# A minibinder for biotin carboxyl carrier protein

The target is the biotin carboxyl carrier protein of acetyl-CoA carboxylase from Spirochaetota.

Target sequence: MKDINITELLESMKKNDISEVIIKEGNKAYEFRRGGFKNPAPVATSAVAAPVAGLAPVISSSPVSASAPAASTDASPVAANNYYEVKSPLVGSFYSSPKPGSPAFVEVGQKVTKGQKLCLVEAMKNFNEIDSEVDGVIKEILCKDGDLVEFGKVIFKIEQK

Starting binder: SNSPAAKMARFVRGIIQLLKNMPEDMKKAYAELDSLGLSGGELRRRKRRTKAAYHAQFRVQARKIFRRVN

Backbone model:
Amino acid sequence: MKDINITELLESMKKNDISEVIIKEGNKAYEFRRGGFKNPAPVATSAVAAPVAGLAPVISSSPVSASAPAASTDASPVAANNYYEVKSPLVGSFYSSPKPGSPAFVEVGQKVTKGQKLCLVEAMKNFNEIDSEVDGVIKEILCKDGDLVEFGKVIFKIEQK
Amino acid sequence: SNSPAAKMARFVRGIIQLLKNMPEDMKKAYAELDSLGLSGGELRRRKRRTKAAYHAQFRVQARKIFRRVN
Repeated sequence: MKDINITELLESMKKNDISEVIIKEGNKAYEFRRGGFKNPAPVATSAVAAPVAGLAPVISSSPVSASAPAASTDASPVAANNYYEVKSPLVGSFYSSPKPGSPAFVEVGQKVTKGQKLCLVEAMKNFNEIDSEVDGVIKEILCKDGDLVEFGKVIFKIEQK
Repeated sequence: SNSPAAKMARFVRGIIQLLKNMPEDMKKAYAELDSLGLSGGELRRRKRRTKAAYHAQFRVQARKIFRRVN
């Protein structure tokens, strides 16, 4: 029976500069932290303590200007049209088909719908499906099978309707 | 269904595998960036973004493993 190797987990996290792995969904949670003989912070602190009546510490210190700098200030050199650029959400190897020798998921000129699978990007020995975020027609495919794509690299240009 | 300890063991094993594979992928990505002839400042910025993207992808994959074992 294989034992849980916490030492190996922590060493692998350190090698990758990852200080914690925390996942909570529903009533289940796994939490692993590196370098912390910190006392378990009382996460269940007190938030349930007493509601302080009357004196709400409602110091509105929020700079609510979030999202104001929509990154759309890019004057867009392809401003010839309303092309939507599908960008890679990760770094990895591009593949246009599910198997070597198989037909591609999409081709230039093909109509696609929101949520339609366009390609795969292989990272960490896992294949990640890249879906279209819009309806439209594929105008251009900027990568070939086996090409390394960077985070944020444009892979497809889609003419929206 | 499986015991809670068995589920956690599968999760930890999956996380370790992700963390072993990530440096290999990052090395490939850095080699590609090195080949672009970028200025030193731009190269450092791109490598920093790439590392952050791999960490974000790791978190996505870790959540997938969590759901698979639970």

All structures here are models, and the effects on binding are computed estimates that no experiment has tested.

## The binder's second helix and the target's loops

The first mutant combines H55→K and R67→Y, both in the binder's helix 2, and ranks worse than the starting design. In the parent, H55 hydrogen-bonds to the backbone of target N16 and rests against D17 and I18, while R67 forms a salt bridge with target E25. Lysine lacks histidine's compact ring, and tyrosine lacks arginine's charge. Either loss could matter, but the mutant cannot be placed reliably on the target, so its contacts are unknown.

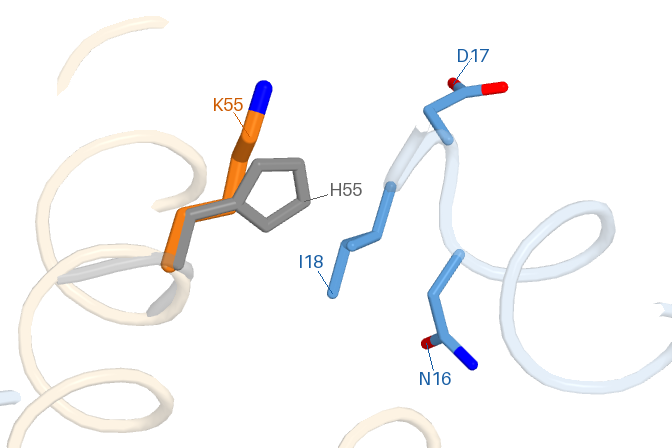
H55→K laid onto the parent's pose near target N16, D17 and I18, with the old side chain gray, the new one orange and target residues blue. Only one of the repeated predictions is pictured each time, with dashes for its possible hydrogen bonds; the text follows the consensus of the predictions, so the two can differ.

With I15→L in helix 1 and Y54→L in helix 2, predicted affinity is much higher. L15 keeps isoleucine's contact with target L9 and also reaches target V21. L54 sits against target V91, as tyrosine did, and binder Q57 gains a hydrogen bond to that valine's backbone. Leucine may fit these nonpolar surfaces more closely, although the two mutations cannot be credited separately. This mutant becomes the parent.

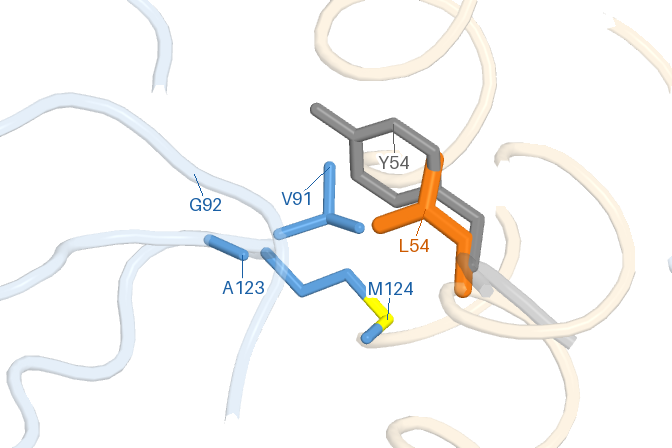
Y54→L beside target V91, A123 and M124.

A29→L together with A53→D greatly weakens the modelled interaction. Binder position 29, in helix 1, touches target L148 with either side chain. In helix 2, A53 only grazes target V91 and F151, whereas D53 presses on V91 and comes close to target E150. A carboxylate between a hydrophobic side chain and another negative charge is a plausible cause. The parent is kept.

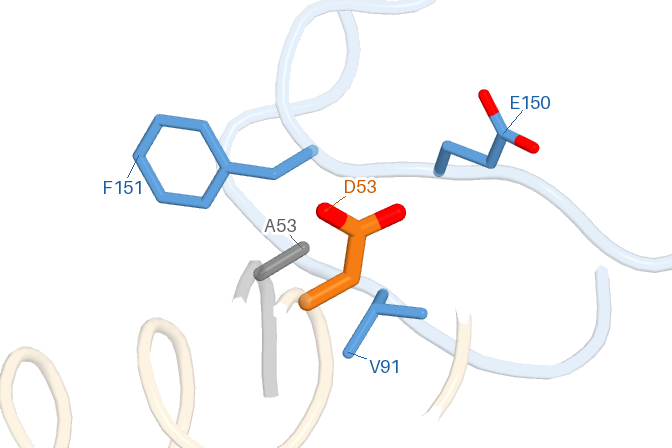
A53→D with target V91, E150 and F151.

## The target's strands and neighbouring loops

Predicted binding is sharply reduced by F11→Y and Q61→S. The parent's F11, in helix 1, lies on a hydrophobic strand surface formed by target I23, Y30 and F32, and its Q61, in helix 2, touches target N126. Tyrosine could push a hydroxyl into the nonpolar patch, and serine may be too short to reach N126. With no dependable model of this complex, both ideas remain conjecture.

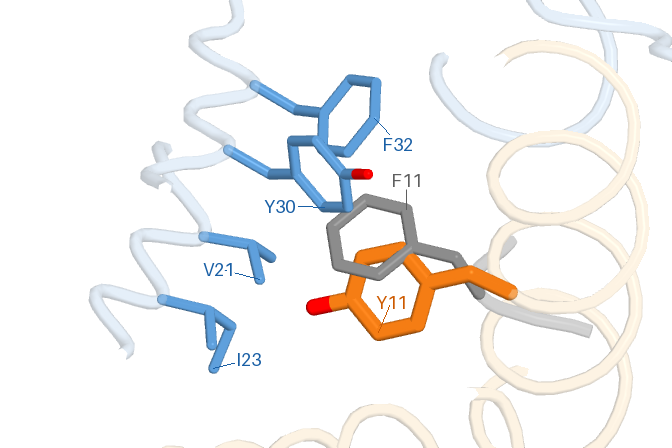
F11→Y facing target V21, I23, Y30 and F32.

The mutant carrying P23→Y and F66→D ranks worse. Binder P23, in helix 1, rests on target N16; Y23 instead leans on target K15 and hydrogen-bonds to N16 through its own backbone. Near the end of helix 2, F66 spreads across target I23, E25, K28 and Y30, but D66 retains only Y30. Losing that broad aromatic cover probably outweighs the new bond.

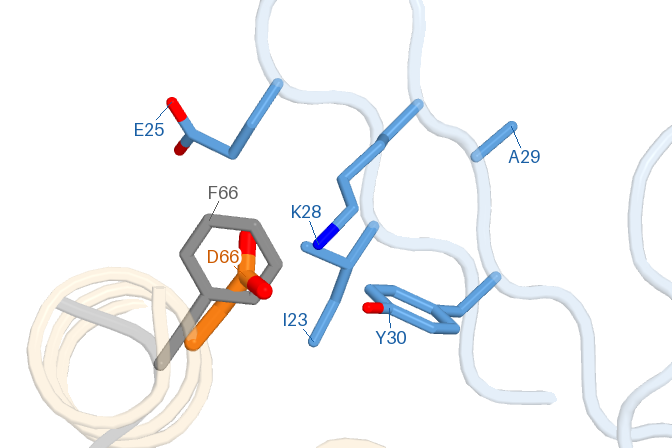
F66→D against target I23, E25, K28 and Y30.

Two helix 2 mutations, R49→D and R63→K, give a much lower predicted affinity. R49 only brushes target F151, and D49 makes no lasting contact. R63 forms a salt bridge with target E25, which K63 loses, merely skimming target I23. Keeping the positive charge therefore does not keep the interaction, perhaps because lysine lacks arginine's reach and broad hydrogen-bonding tip.

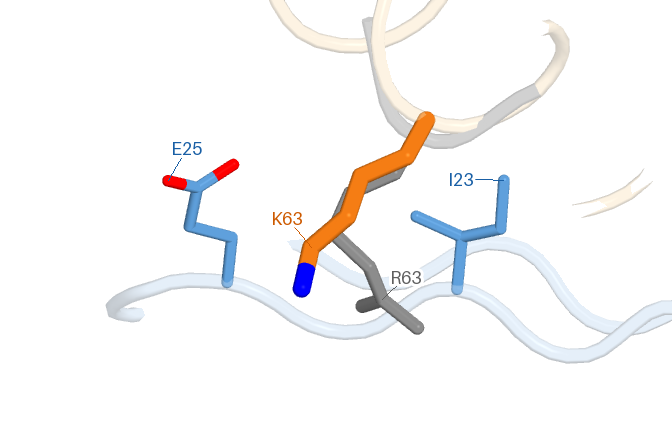
R63→K near target I23 and E25.

Next come D25→I in helix 1 and K64→N in helix 2, and the modelled interaction gets far weaker. Binder D25 lies close to the like-charged target E122, but it also touches target A123 and hydrogen-bonds to the backbone of M124. Isoleucine removes the repulsion along with these contacts, leaving a faint touch on target V91. Binder position 64 loses only a marginal contact with target N128. The backbone bond may be worth more than the repulsion costs.

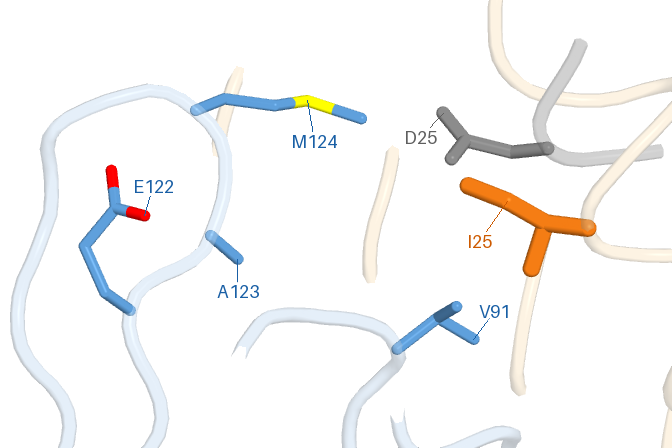
D25→I among target V91, E122, A123 and M124.

Changing adjacent helix 1 residues, M22→T and P23→N, leaves predicted binding essentially unchanged. T22 meets target N16 and M124 just as methionine does. N23 trades proline's packing on N16 for a hydrogen bond from its backbone, which now has the amide hydrogen that proline lacks. Gains and losses elsewhere seem to balance, and neither mutation is carried forward.

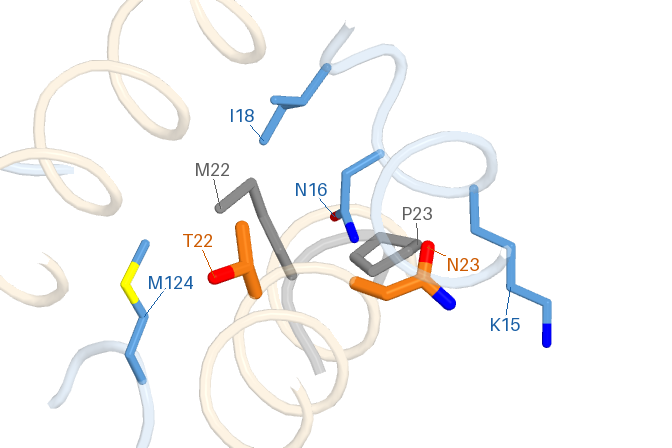
M22→T and P23→N with target K15, N16, I18 and M124.

E32→D with N70→Y ranks far worse. In the parent, E32 in helix 1 lies against target L148, and the terminal N70 against target K28. Aspartate offers less hydrocarbon to a leucine than glutamate does, while tyrosine needs much more room than asparagine. The mutant's position on the target is too uncertain to show whether either matters.

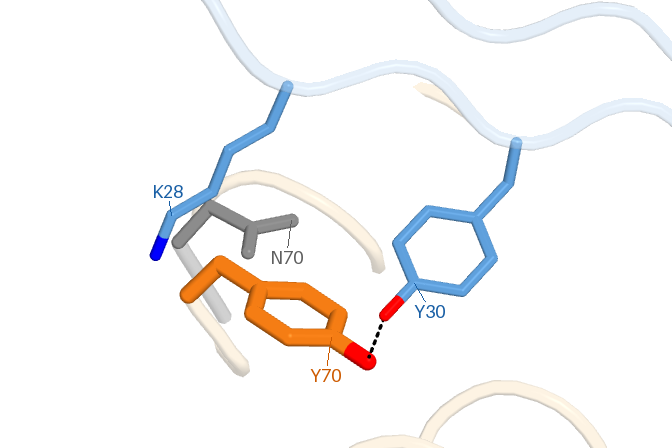
N70→Y beside target K28 and Y30.

## The outer ends of the binder's helices

For K7→E in helix 1 and A62→V in helix 2, predicted affinity is far lower. The new contacts look attractive: E7 turns a repulsion with target K28 into a salt bridge, and V62 packs against target I23, which alanine hardly reaches. Binder R67 does lose some packing on target E25, but the contacts do not explain so large a drop. One possibility is that valine, which is β-branched, suits the helix poorly.

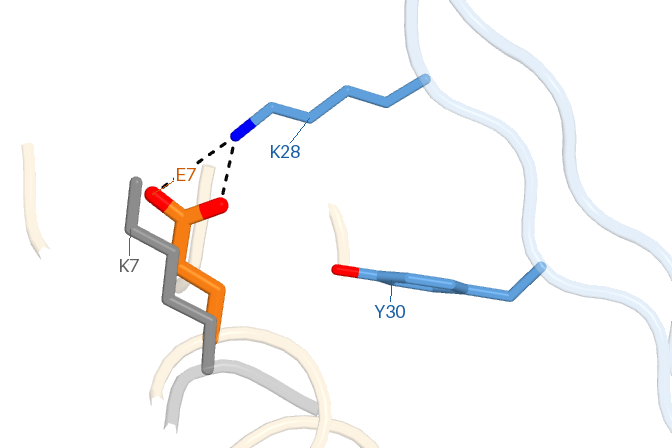
K7→E near target K28 and Y30.

Pairing A9→G with K64→L also greatly reduces predicted binding. Binder A9, early in helix 1, grazes target D3 and I4, and glycine still grazes I4. L64 gives up lysine's faint contact with target N128. These small changes do not account for the result, though glycine's flexibility could destabilize the helix.

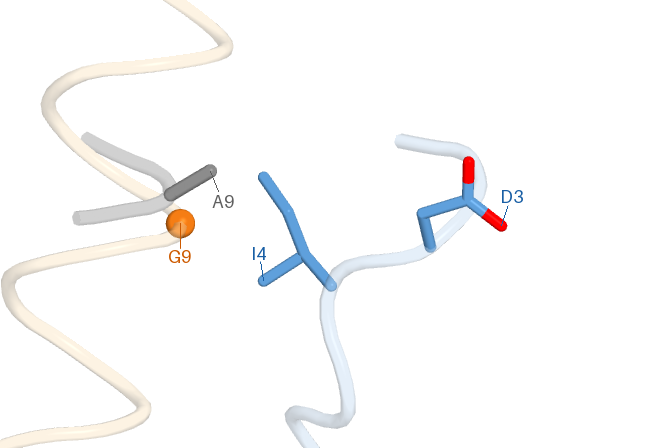
A9→G next to target D3 and I4.

The modelled interaction gets weaker with M8→F and N21→D, both in helix 1. F8 extends methionine's contacts with target I4 and Y30 to I6 and F32. D21 keeps asparagine's packing on target M124 and K125 and adds a salt bridge to the lysine. The contacts give no reason for the decline, a reminder that a larger footprint need not be a better fit.

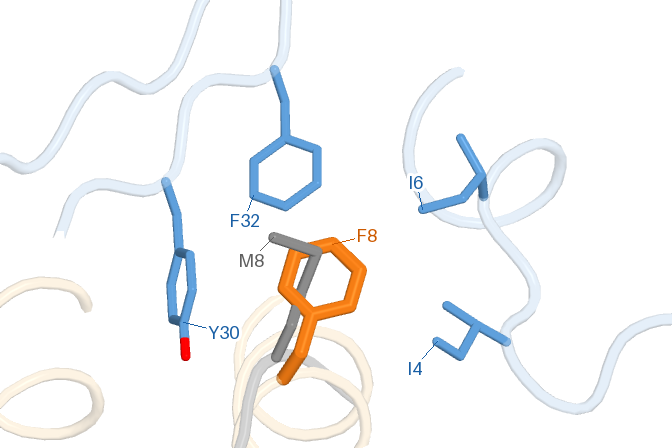
M8→F with target I4, I6, Y30 and F32.

R67→Y returns, now with L33→A, and the mutant ranks far below the parent. No reliable pose emerges. Binder L33, in helix 1, scarcely touches target E150, so any cost of shortening it may lie within the binder's own fold. Tyrosine at 67 again cannot form the salt bridge to target E25. Both mutants containing it fare poorly, which suggests the bridge matters without isolating its effect.

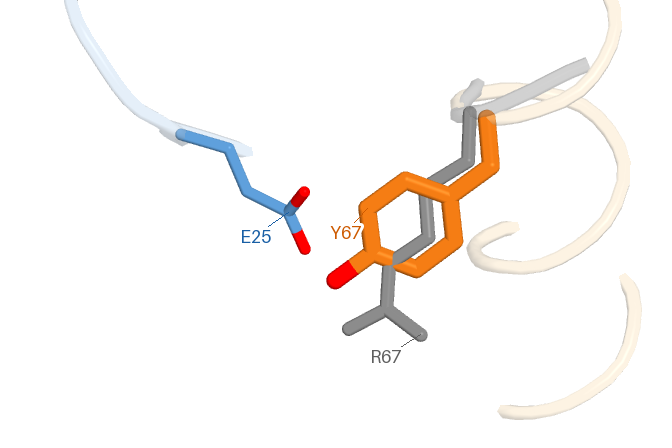
R67→Y laid onto the parent's pose beside target E25.

A62→L and K64→E, close together in helix 2, make predicted affinity much lower and leave the binding mode unresolved. The parent's A62 and K64 make only glancing contact with target I23 and N128, respectively. Both larger side chains tried at 62 accompany large losses, so space there may be tight. However, every mutant that replaces K64 also falls sharply, and the causes cannot be separated.

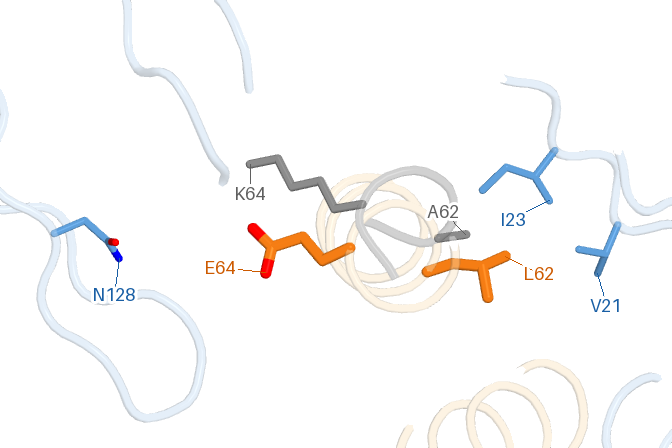
A62→L and K64→E near target V21, I23 and N128.

## The binder's first helix, from target L9 to L148

With L18→F and N21→I in helix 1, predicted binding is strongly reduced. The parent's L18 and N21 both rest on target M124, and N21 also touches target K125. A rigid ring might crowd the methionine, and isoleucine removes a polar amide beside the lysine. The model does not settle on a trustworthy arrangement, so neither explanation can be checked.

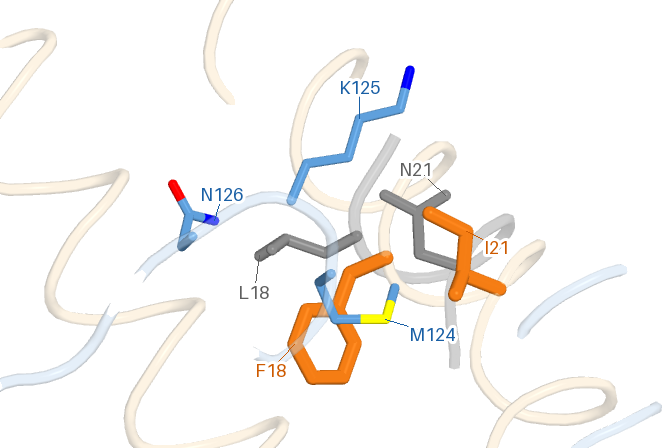
L18→F and N21→I around target M124, K125 and N126.

Farther along helix 1, K28→R and E32→F make the modelled interaction stronger. Binder K28 has no stable partner, whereas R28 hydrogen-bonds to target S93 and the backbone of G146. Binder F32 replaces a charged side chain with a nonpolar ring against target L148, and binder R49 and A53 now pack on target F151. Both mutations appear to suit their surroundings, and they pass together into the new parent.

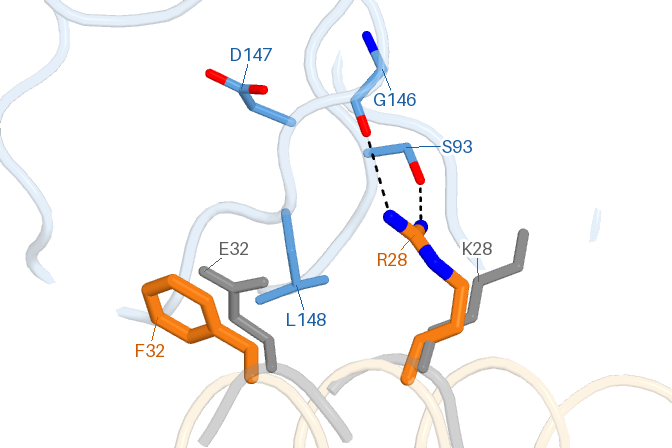
K28→R and E32→F with target S93, G146 and L148.

N21→I, this time with K51→R in helix 2, ranks worse. I21 still lies on target M124 and K125, and R51 preserves lysine's salt bridge with target D17, so the contacts reveal little. The complex stays well defined, hinting that L18→F contributed to the earlier loss of a clear pose, although the parent differs too. Neither aspartate nor isoleucine at 21 has appeared in a better mutant.

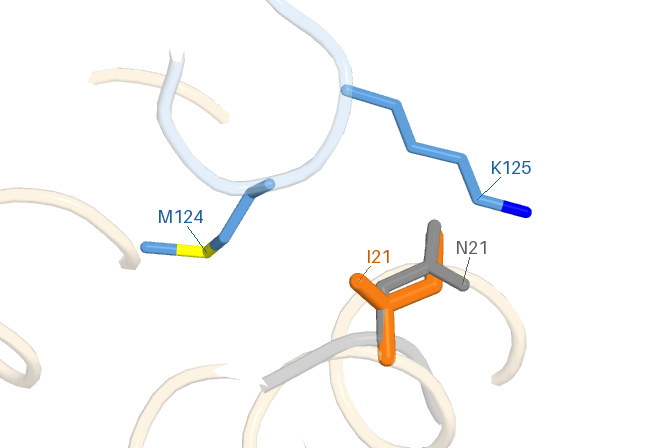
N21→I against target M124 and K125.

Predicted affinity is higher with P23→Q in helix 1 and R59→F in helix 2. Q23 touches target K15 and makes the backbone hydrogen bond to target N16. F59 exchanges arginine's bond to the backbone of target E20 for hydrophobic packing on target V21. Tyrosine and asparagine at 23 make the same N16 bond in mutants that do not improve, so F59 may contribute more, though it is never tested alone. Both mutations are carried forward.

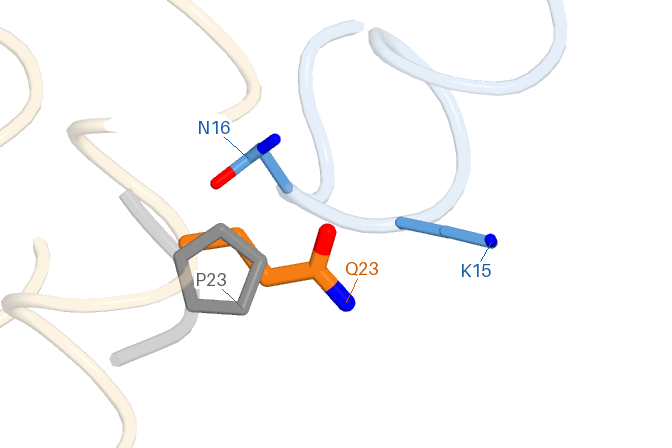
P23→Q beside target K15 and N16.

L15→Q and A29→S, both in helix 1, reduce predicted binding. The parent's L15 fits against target L9 and V21, and its A29 against target L148. Glutamine and serine only graze those residues, as might be expected of polar groups facing hydrophobic surfaces. The parent stays.

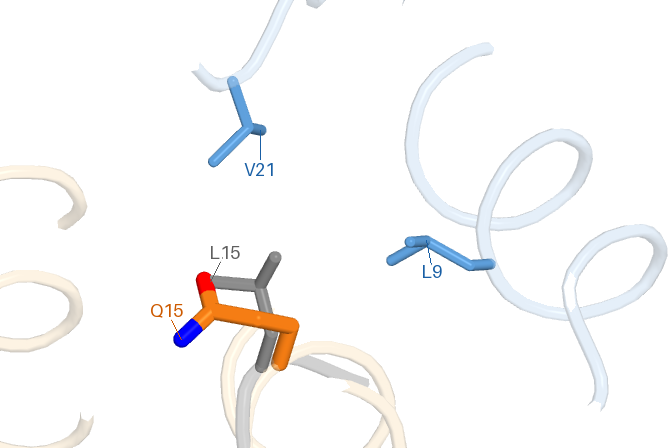
L15→Q facing target L9 and V21.

## What the target wants at the interface

The best design carries I15→L, P23→Q, K28→R, E32→F, Y54→L and R59→F, and ranks far better than the start.

Final binder: SNSPAAKMARFVRGLIQLLKNMQEDMKRAYAFLDSLGLSGGELRRRKRRTKAALHAQFFVQARKIFRRVN

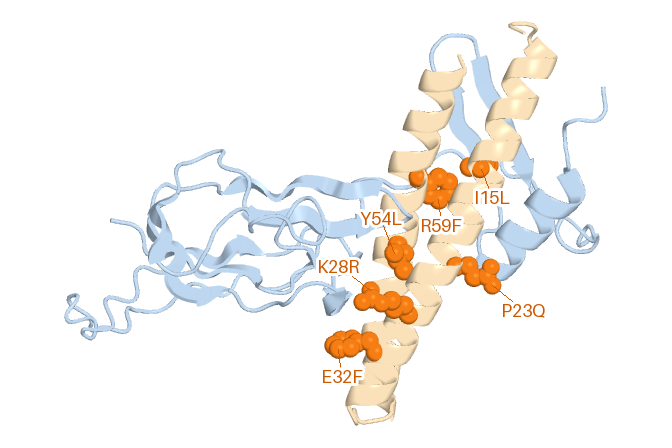
The final complex, with the target pale blue, the binder pale orange and side chains that differ from the start shown as orange spheres.

The predictions favor broad hydrophobic cover from both helices, with the caution that every mutation was tested in a pair. Binder M8, F11, V12, L15, F58, F59 and F66 cover the surface built from target I4, L9, V21, I23, Y30 and F32. Binder L18 and L54 meet target M124, with L54 also on V91, while binder A29 and F32 rest on target L148. Leucine suits positions 15 and 54, and phenylalanine suits 11, 32, 59 and 66.

Around these patches, the models favor specific polar partners: binder R28 for target S93, binder D25 and H55 for the backbone of target M124 and N16, and arginines at 63 and 67 near target E25. They also favor retaining binder N21 and K64, and alanine at 9, 53 and 62.

The changes to avoid, on these predictions, are polar groups on the hydrophobic patches, an acid near target E150, glycine in helix 1 and extra bulk at binder positions 18 and 62. An added salt bridge does not by itself ensure higher predicted affinity.